# Side-chain changes in a nanobody against an E. coli peptidase C39 domain-containing protein

Target, the peptidase C39 domain-containing protein from Escherichia coli (possibly a single domain of it): MSCWEQSCRVQKVMQRDRLGCGVACAAMVSGKPYGVVRQLFVDNGIGARKKRPLATNFSEMQYALALLGIESELKRWSTWDAVEGLGIVAVNNGQGTASRNWHWVVAERHTSFGVVLHDPDFDLPSFSSAPPGVHCHPFSEYQARKSWIRIVPRGSHG

Starting binder, a 124-residue nanobody (VHH): QVQLVESGGGLVQAGDSLTLSCAASGRTLENYTMGWFRQHPGKEREFVASIRILTGRTYYADSVKGRFTISRDDVKNMVYLQMNSLKPEDTAVYYCAAREYYYTSRGSSPTQYWGQGTQVTVSS

Modelled complex:
């Protein structure tokens, strides 16, 4: 495990289903295993689609997070600067900004590397301020859609 | 356990095309990311292209976008790199790579496998 990975808020989880990016993102932010979160989706009808099983919309993602004990807030997208902690961001899936289909990634604010993106379908990391010597996928390849899900930190209500 | 064998390297002229092949042997490839890295003389390996076997999603380094195409044959366990419009700056040893993920209670733990490399030389 590299130095930058050790200082991240989440440990990356790769999706195990073709449309399982929502499952993987929920697993990353909850710290639960992919299989446990996948079963929670199935058991609660989350992503129950004939043609696109496990694909999720924003309300389904927030419902899944609530079942995992995670408070979240639906936010309008502005800029990556708005990511101050941890979030699940809807990004273009290569079909353009007008497409109704998107991909889920986890975004976290890092003390040293700006925003770190954990893409459950790609093995290279992305940073808005990349550490030296790390093989990266370009941050500019990620174009956020109109909304994102902010993860409310534990204990923020205390 | 995965073994990777590259082929198709060689000497070509600027503007030519070349196809690299990578034969993978081992267990299922469904949980793998397959790809290509390259190493210029005296430099560290750099990412070229990858394909997520599960989803078919591809990624390319900016320096090769529009010129290189990664593809796969799941039946033969082969990954290909089609390199078009080659430039002298593409001269490097090209390595096939596979990254397998083991799922843990904390996340995914990757294991990286490398081939031995194949030389591509592009003369002007």
């Amino acid at each position: 495990m590299s130095c930058w990975e050790q200082s991240c808020r989440v440990q990356k989880v790769m999706q195990r289903d073709r449309l399982g990016c929502g499952v993987a993102c929920a697993a990353m932010v909850s710290g639960k295993p992919y299989g446990v979160v996948r079963q929670l989706f199935v058991d609660n009808g989350i992503g129950a689609r004939k043609k696109r099983p496990l694909a999720t919309n924003f309300s389904e993602m927030q419902y899944a997070l609530a079942l995992l004990g995670i408070e979240s807030e639906l936010k309008r997208w502005s800029t990556w600067d708005a990511v101050e902690g941890l979030g699940i961001v809807a990004v273009n899936n290569g079909q353009g900004t007008a497409s109704r289909n998107w991909h889920w990634v986890v975004a976290e604010r890092h003390t040293s590397f700006g925003v770190v993106l954990h893409d459950p379908d790609f093995d290279l990391p992305s940073f808005s301020s990349a550490p030296p010597g790390v093989h990266c996928h370009p941050f500019s390849e990620y174009q956020a859609r109109k909304s994102w899900i902010r993860i409310v930190p534990r204990g923020s209500h205390g | 356990q995965v073994q990777l064998v590259e082929s198709g390297g060689g000497l070509v002229q600027a503007g030519d095309s070349l196809t690299l092949s990578c034969a993978a042997s081992g267990r299922t490839l469904e949980n793998y990311t397959m790809g290509w890295f390259r190493q210029h003389p005296g430099k560290e390996r750099e990412f070229v292209a990858s394909i997520r076997i599960l989803t078919g999603r591809t990624y390319y380094a900016d320096s090769v976008k529009g010129r290189f195409t990664i593809s796969r044959d799941d039946v033969k366990n082969m990954v290909y790199l089609q390199m078009n419009s080659l430039k002298p700056e593409d001269t490097a040893v090209y390595y096939c790579a596979a990254r397998e993920y083991y799922y843990t209670s904390r996340g995914s733990s990757p294991t990286q496998y490398w081939g031995q490399g194949t030389q591509v030389t592009v003369s002007s």

The site consists mostly of target loops. The binder's CDR2 meets the target's Met14–Arg18 stretch and a segment from Asp119 to Phe122, which offers acidic groups beside an aromatic ring. CDR3 lies along the target's Lys12–Arg16 and reaches Asp123, while framework residues meet Leu124, His135 and Glu141.

All structures and changes in binding described here are predictions, not measurements. Residues are numbered sequentially along each chain, without an antibody numbering scheme. Each variant is built on, and compared with, the baseline: the best design up to that point.

## 1. Arg57→Leu

In silico, the Arg57→Leu variant's affinity falls far below the baseline's. In CDR2, Arg57 forms a salt bridge with the target's Asp119, hydrogen-bonds to His103 and rests against Asp121. Leucine can supply neither the charge nor the hydrogen bond, which probably explains the loss, although the variant cannot be placed reliably. The baseline keeps arginine.

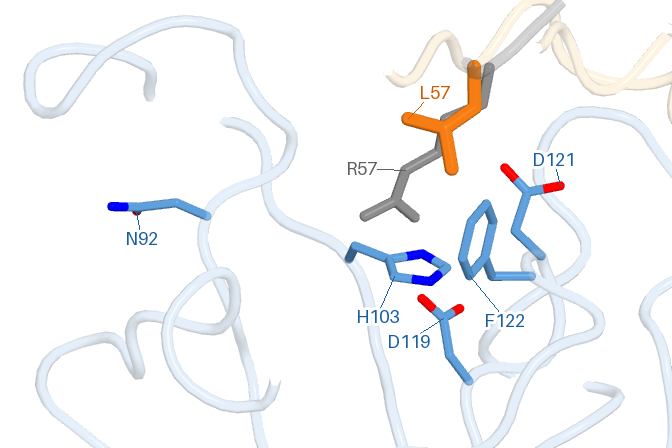
Arg57→Leu near the target's His103, Asp119 and Asp121, with the old side chain in gray, the new one in orange and target residues in blue. Each close-up shows one of several predicted models, with close polar atoms joined by dashes; the text counts only contacts that most of the models share.

## 2. Ser105→Gly

All told, the Ser105→Gly variant is predicted to bind more strongly. This CDR3 serine only grazes the target's Gly31 and Pro33, and glycine just brushes Val13. The pose shifts, and the binder loses Phe37's contact with the target's His135, Phe47's with Leu124 and Arg57's hydrogen bond to His103. These contacts do not explain the gain; glycine's backbone freedom may let the loop settle more comfortably. Gly105 joins the baseline.

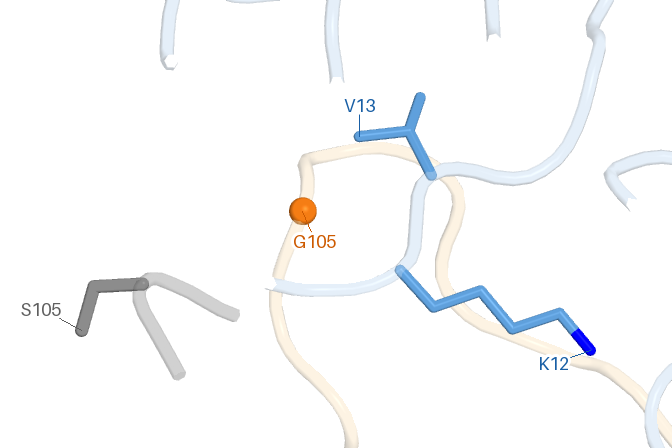
Ser105→Gly near the target's Lys12 and Val13, with the old binder laid onto the new pose.

## 3. Tyr101→Arg

Calculations indicate that Tyr101→Arg disfavors complex formation. The CDR3 tyrosine lies against the target's Met14 and Asp123, whereas arginine keeps only a glancing contact with Asp123 and forms no salt bridge. In the shifted pose, the binder's Arg57 regains its hydrogen bond, but Arg52 also loses touch with the target's Met14. Poorer coverage of that hydrophobic side chain is a plausible cost. Tyr101 stays in the baseline.

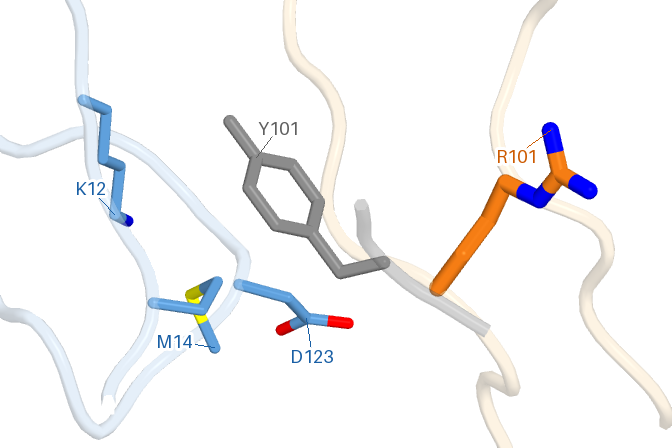
Tyr101→Arg beside the target's Lys12, Met14 and Asp123.

## 4. Leu54→His

With Leu54→His in place, the binder is expected to bind much more loosely. Leu54, in CDR2, nestles against the target's Gln15, Arg16, Asp17 and Arg18. Though polar, these residues offer backbone and methylene surfaces that a leucine can cover. A flat, polar imidazole may fit them poorly, but the variant has no dependable pose to confirm this. The change is dropped.

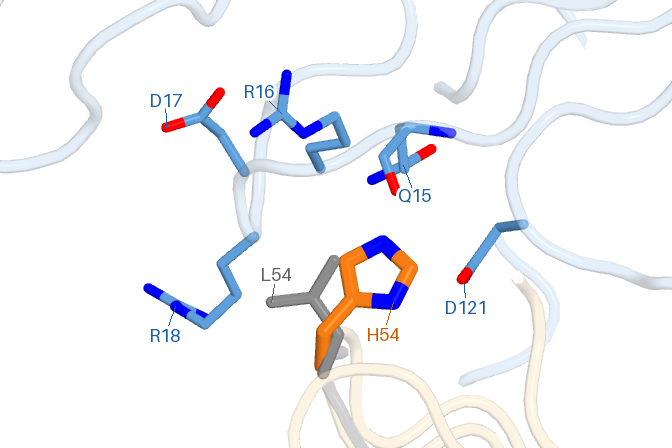
Leu54→His beside the target's Gln15–Arg18 and Asp121, with the variant laid onto the earlier design's pose.

## 5. Leu54→Tyr

The Leu54→Tyr variant's computed affinity declines relative to the baseline. Its placement is also uncertain, so its contacts with the target's Gln15–Arg18 loop are unknown. With a second ring faring worse than leucine, the likely preference is for a compact aliphatic shape. Leucine is retained.

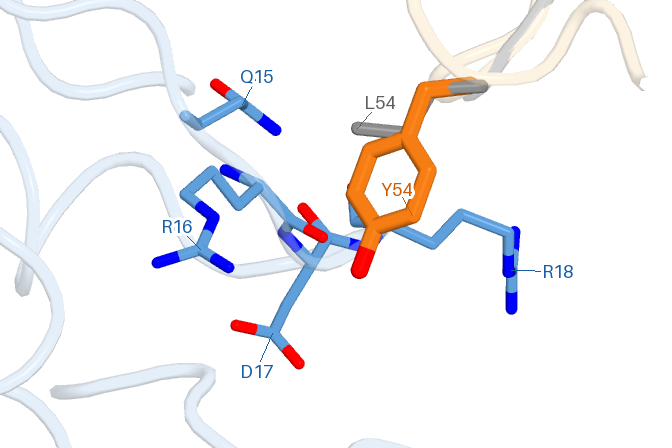
Leu54→Tyr beside the target's Gln15–Arg18, with the variant laid onto the earlier design's pose.

## 6. Ser50→Ala

Overall, the Ser50→Ala variant is modelled as the weaker binder. Ser50, in CDR2, makes only marginal contact with the target's Phe122, and the alanine variant yields no trustworthy pose. So light a contact does not account for the result. The hydroxyl, the only group removed, may support the local structure. Serine stays.

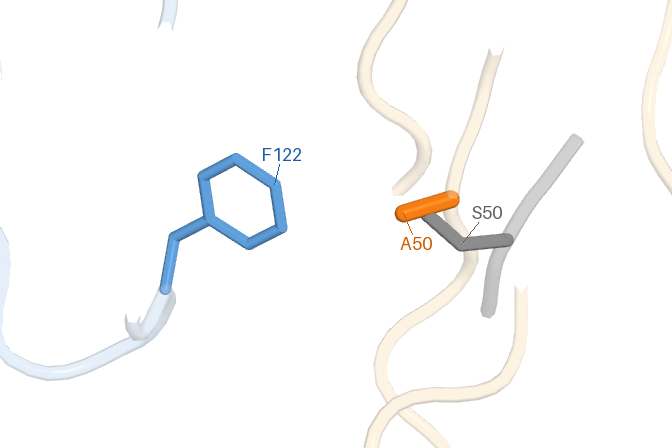
Ser50→Ala next to the target's Phe122.

## 7. Tyr59→Met

By calculation, Tyr59→Met strongly favors complex formation. The CDR2 tyrosine contacts the target's Phe122, His137 and Pro138. Methionine keeps Phe122 and His137, gives up Pro138 and reaches Glu141 and Tyr142.

The pose shifts too: the binder's Thr33 meets the target's Phe122, and Phe37 and Phe47 recover their contacts with His135 and Leu124. A flexible hydrophobic chain seems to fit among these target rings better than a rigid phenol, letting the neighboring surface close up. Met59 enters the baseline.

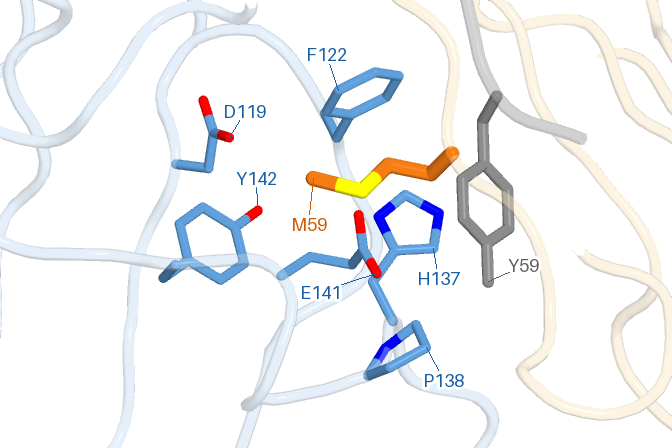
Tyr59→Met among the target's Asp119, Phe122, His137, Pro138, Glu141 and Tyr142.

## 8. Ser50→Lys

Once Ser50→Lys is introduced, predicted binding becomes far looser. In the current baseline, Ser50 hydrogen-bonds to the target's His137. Lysine trades this for a salt bridge with Asp123, while the binder loses Arg52's contact with the target's Phe122, Arg57's hydrogen bond to His103 and Lys65's packing against Glu141. The long chain probably disturbs more than its ion pair repays. Taken with alanine, this suggests a need for a small hydroxyl side chain, and serine remains.

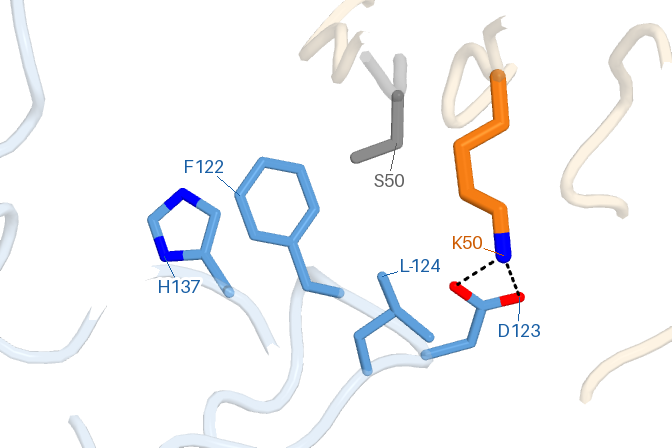
Ser50→Lys near the target's Phe122, Asp123, Leu124 and His137.

## 9. Ser109→Glu

In silico, the Ser109→Glu variant's affinity is about level with the baseline's. This CDR3 serine has no lasting contact with the target. Glutamate brings a negative charge near the target's Glu5 with no evident penalty, perhaps because solvent screens the pair at the edge of the interface. The change is not carried forward.

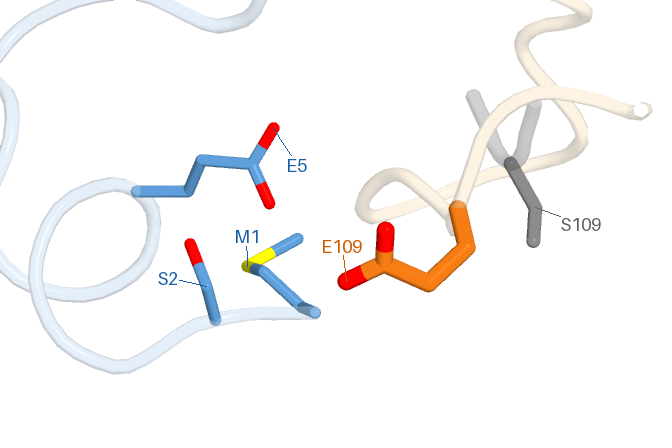
Ser109→Glu near the target's Met1, Ser2 and Glu5.

## 10. Leu54→Lys

On balance, the Leu54→Lys variant is predicted to bind far more weakly. As with the other replacements here, no reliable pose emerges. Lysine would put a positive charge near the target's Arg16 and Arg18, but repulsion cannot explain the tyrosine result. The likelier common cause is loss of leucine's branched, nonpolar fit against the loop. Leu54 is kept.

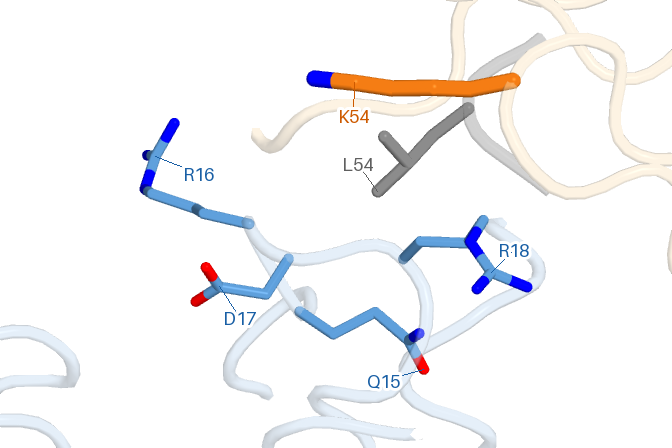
Leu54→Lys beside the target's Gln15–Arg18.

## 11. Met59→Ser

The calculations show Met59→Ser strongly disfavoring the complex. Serine still touches the target's Phe122 and His137, and hydrogen-bonds to the latter, but falls short of Glu141 and Tyr142. The binder's Ser50 and Phe47 lose their interactions with His137, and Thr33 moves from the target's Phe122 to Asp123. Methionine's advantage over tyrosine therefore seems to come from filling the space well, since simply shrinking the residue does not reproduce it. Met59 stays.

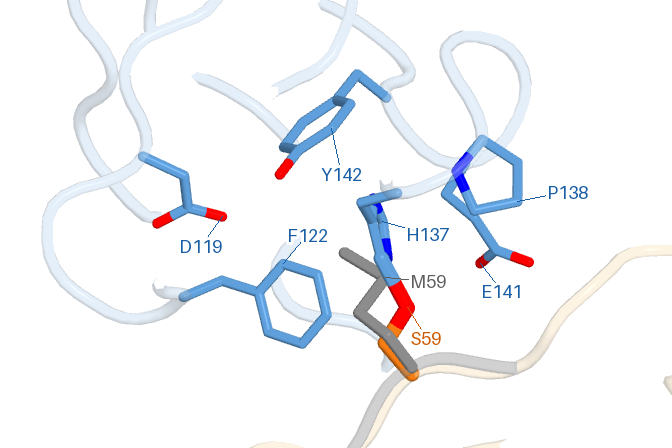
Met59→Ser among the target's Asp119, Phe122, His137, Pro138, Glu141 and Tyr142.

## 12. Tyr101→Ser

With Tyr101→Ser adopted, the binder's modelled grip is much looser. Tyr101 now spans the target's Lys12, Met14 and Asp123, while serine hardly reaches even Met14. The binder's Tyr102 picks up a contact with the target's Arg16, apparently too little to compensate. As with arginine, the drop accompanies lost coverage of Met14. The baseline is unchanged.

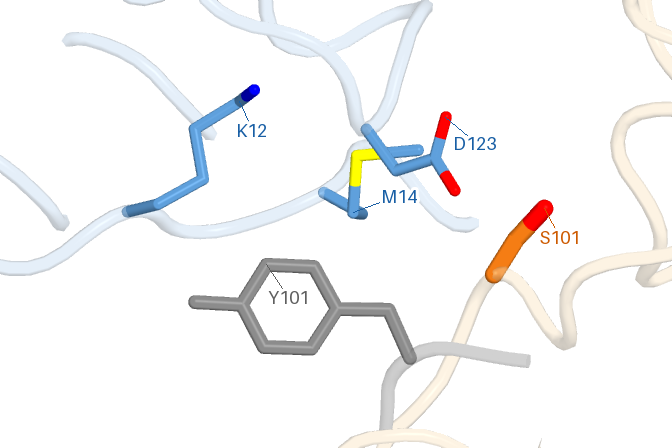
Tyr101→Ser beside the target's Lys12, Met14 and Asp123.

## 13. Tyr102→Trp

The Tyr102→Trp variant's computed affinity drops far below the baseline's. Tyr102, in CDR3, only skims the target's Arg16, and tryptophan makes no persistent contact. The binder's Asp62 also parts from the target's Pro138. These small differences do not explain so large a loss; the tyrosine may help shape CDR3. It is retained.

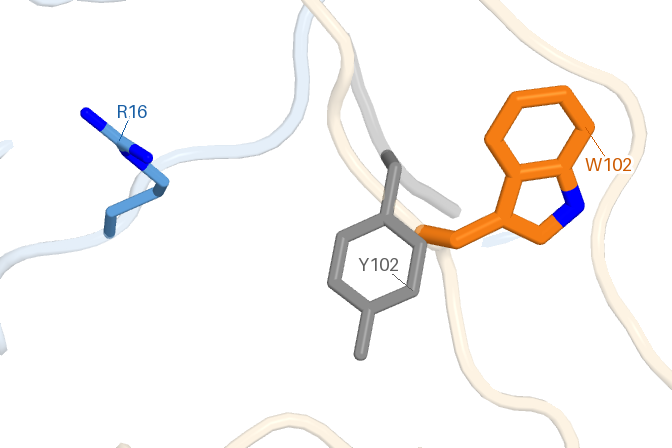
Tyr102→Trp near the target's Arg16.

## 14. Tyr101→Met

All told, the Tyr101→Met variant is expected to bind more strongly. Methionine holds on to the target's Lys12 and Met14 and releases Asp123. Nearby, the binder's Glu100 gains a salt bridge with the target's Arg16, and the binder's Tyr103 gains a contact with Val13 and a hydrogen bond to the Gly31 backbone. Unlike arginine or serine, methionine preserves the nonpolar contact, and its flexibility may let CDR3 seat better than tyrosine does. Met101 joins the baseline.

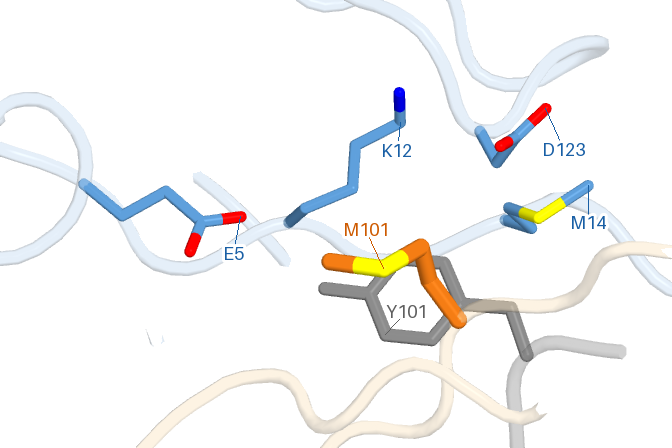
Tyr101→Met near the target's Glu5, Lys12, Met14 and Asp123.

## 15. Arg52→Lys

Calculations indicate that Arg52→Lys heavily disfavors complex formation. Arg52, in CDR2, links two target loops: it touches Met14 and Phe122, forms a salt bridge with Asp121 and hydrogen-bonds to the backbones of Gln15, Pro120 and Asp121. Lysine keeps only the Asp121 backbone bond and contact with Asp121 and Phe122.

Elsewhere, the binder's Leu54 loses the target's Gln15 and Glu100 loses its salt bridge, though Asp62 gains a hydrogen bond to Ser140. Charge alone appears insufficient without the guanidinium group's spread of hydrogen-bond donors. Arginine stays.

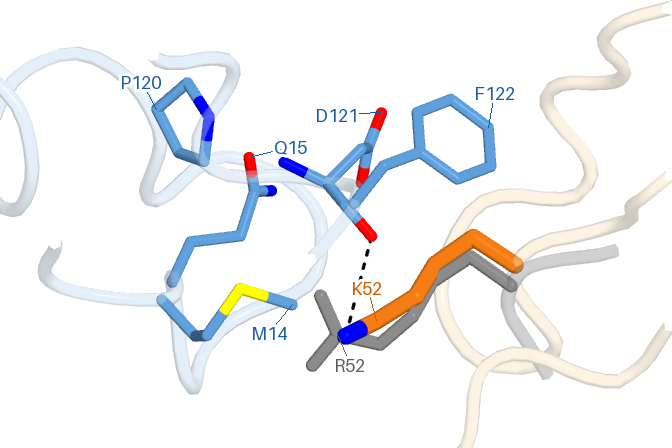
Arg52→Lys among the target's Met14, Gln15, Pro120, Asp121 and Phe122.

## The resulting design

The best design carries Tyr59→Met, Tyr101→Met and Ser105→Gly. It is predicted to bind far better than the starting nanobody, and its interface is modelled with confidence.

Final sequence: QVQLVESGGGLVQAGDSLTLSCAASGRTLENYTMGWFRQHPGKEREFVASIRILTGRTMYADSVKGRFTISRDDVKNMVYLQMNSLKPEDTAVYYCAAREMYYTGRGSSPTQYWGQGTQVTVSS

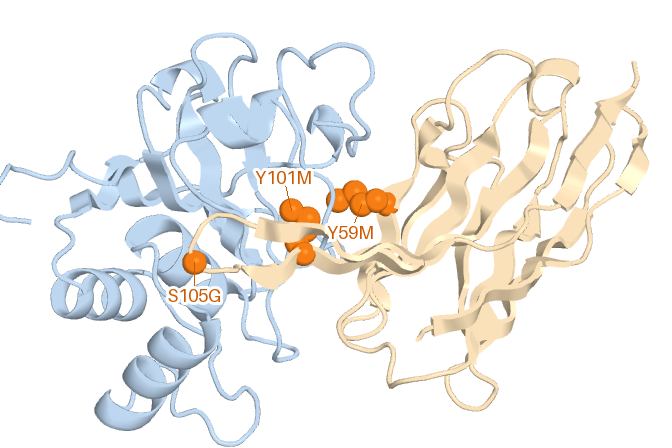
The whole final complex, with the target in pale blue, the binder in pale orange and side chains that differ from the start as orange spheres.

## What this target wants

The predictions favor an interface centered on CDR2. Arginine at binder positions 52 and 57 serves the target's Asp119–Phe122 segment with both charge and hydrogen bonds. Position 54 does best with leucine against the target's Gln15–Arg18, and position 50 with a serine that can hydrogen-bond to His137.

They also favor flexible hydrophobic side chains at two positions: the binder's Met59 among the target's Phe122, His137 and Tyr142, and its Met101 against Lys12 and Met14. In CDR3, glycine is preferred to serine at 105 and tyrosine to tryptophan at 102, for reasons the contacts leave open, while 109 tolerates glutamate.

The modelling argues against replacing either arginine, putting rings or lysine at 54, removing the hydroxyl at 50 or shrinking 59 or 101 to serine. It also argues against adding positive charge at 50 or 101 near the target's Asp123: here a new salt bridge or hydrogen bond is not predicted to pay when the surrounding fit suffers.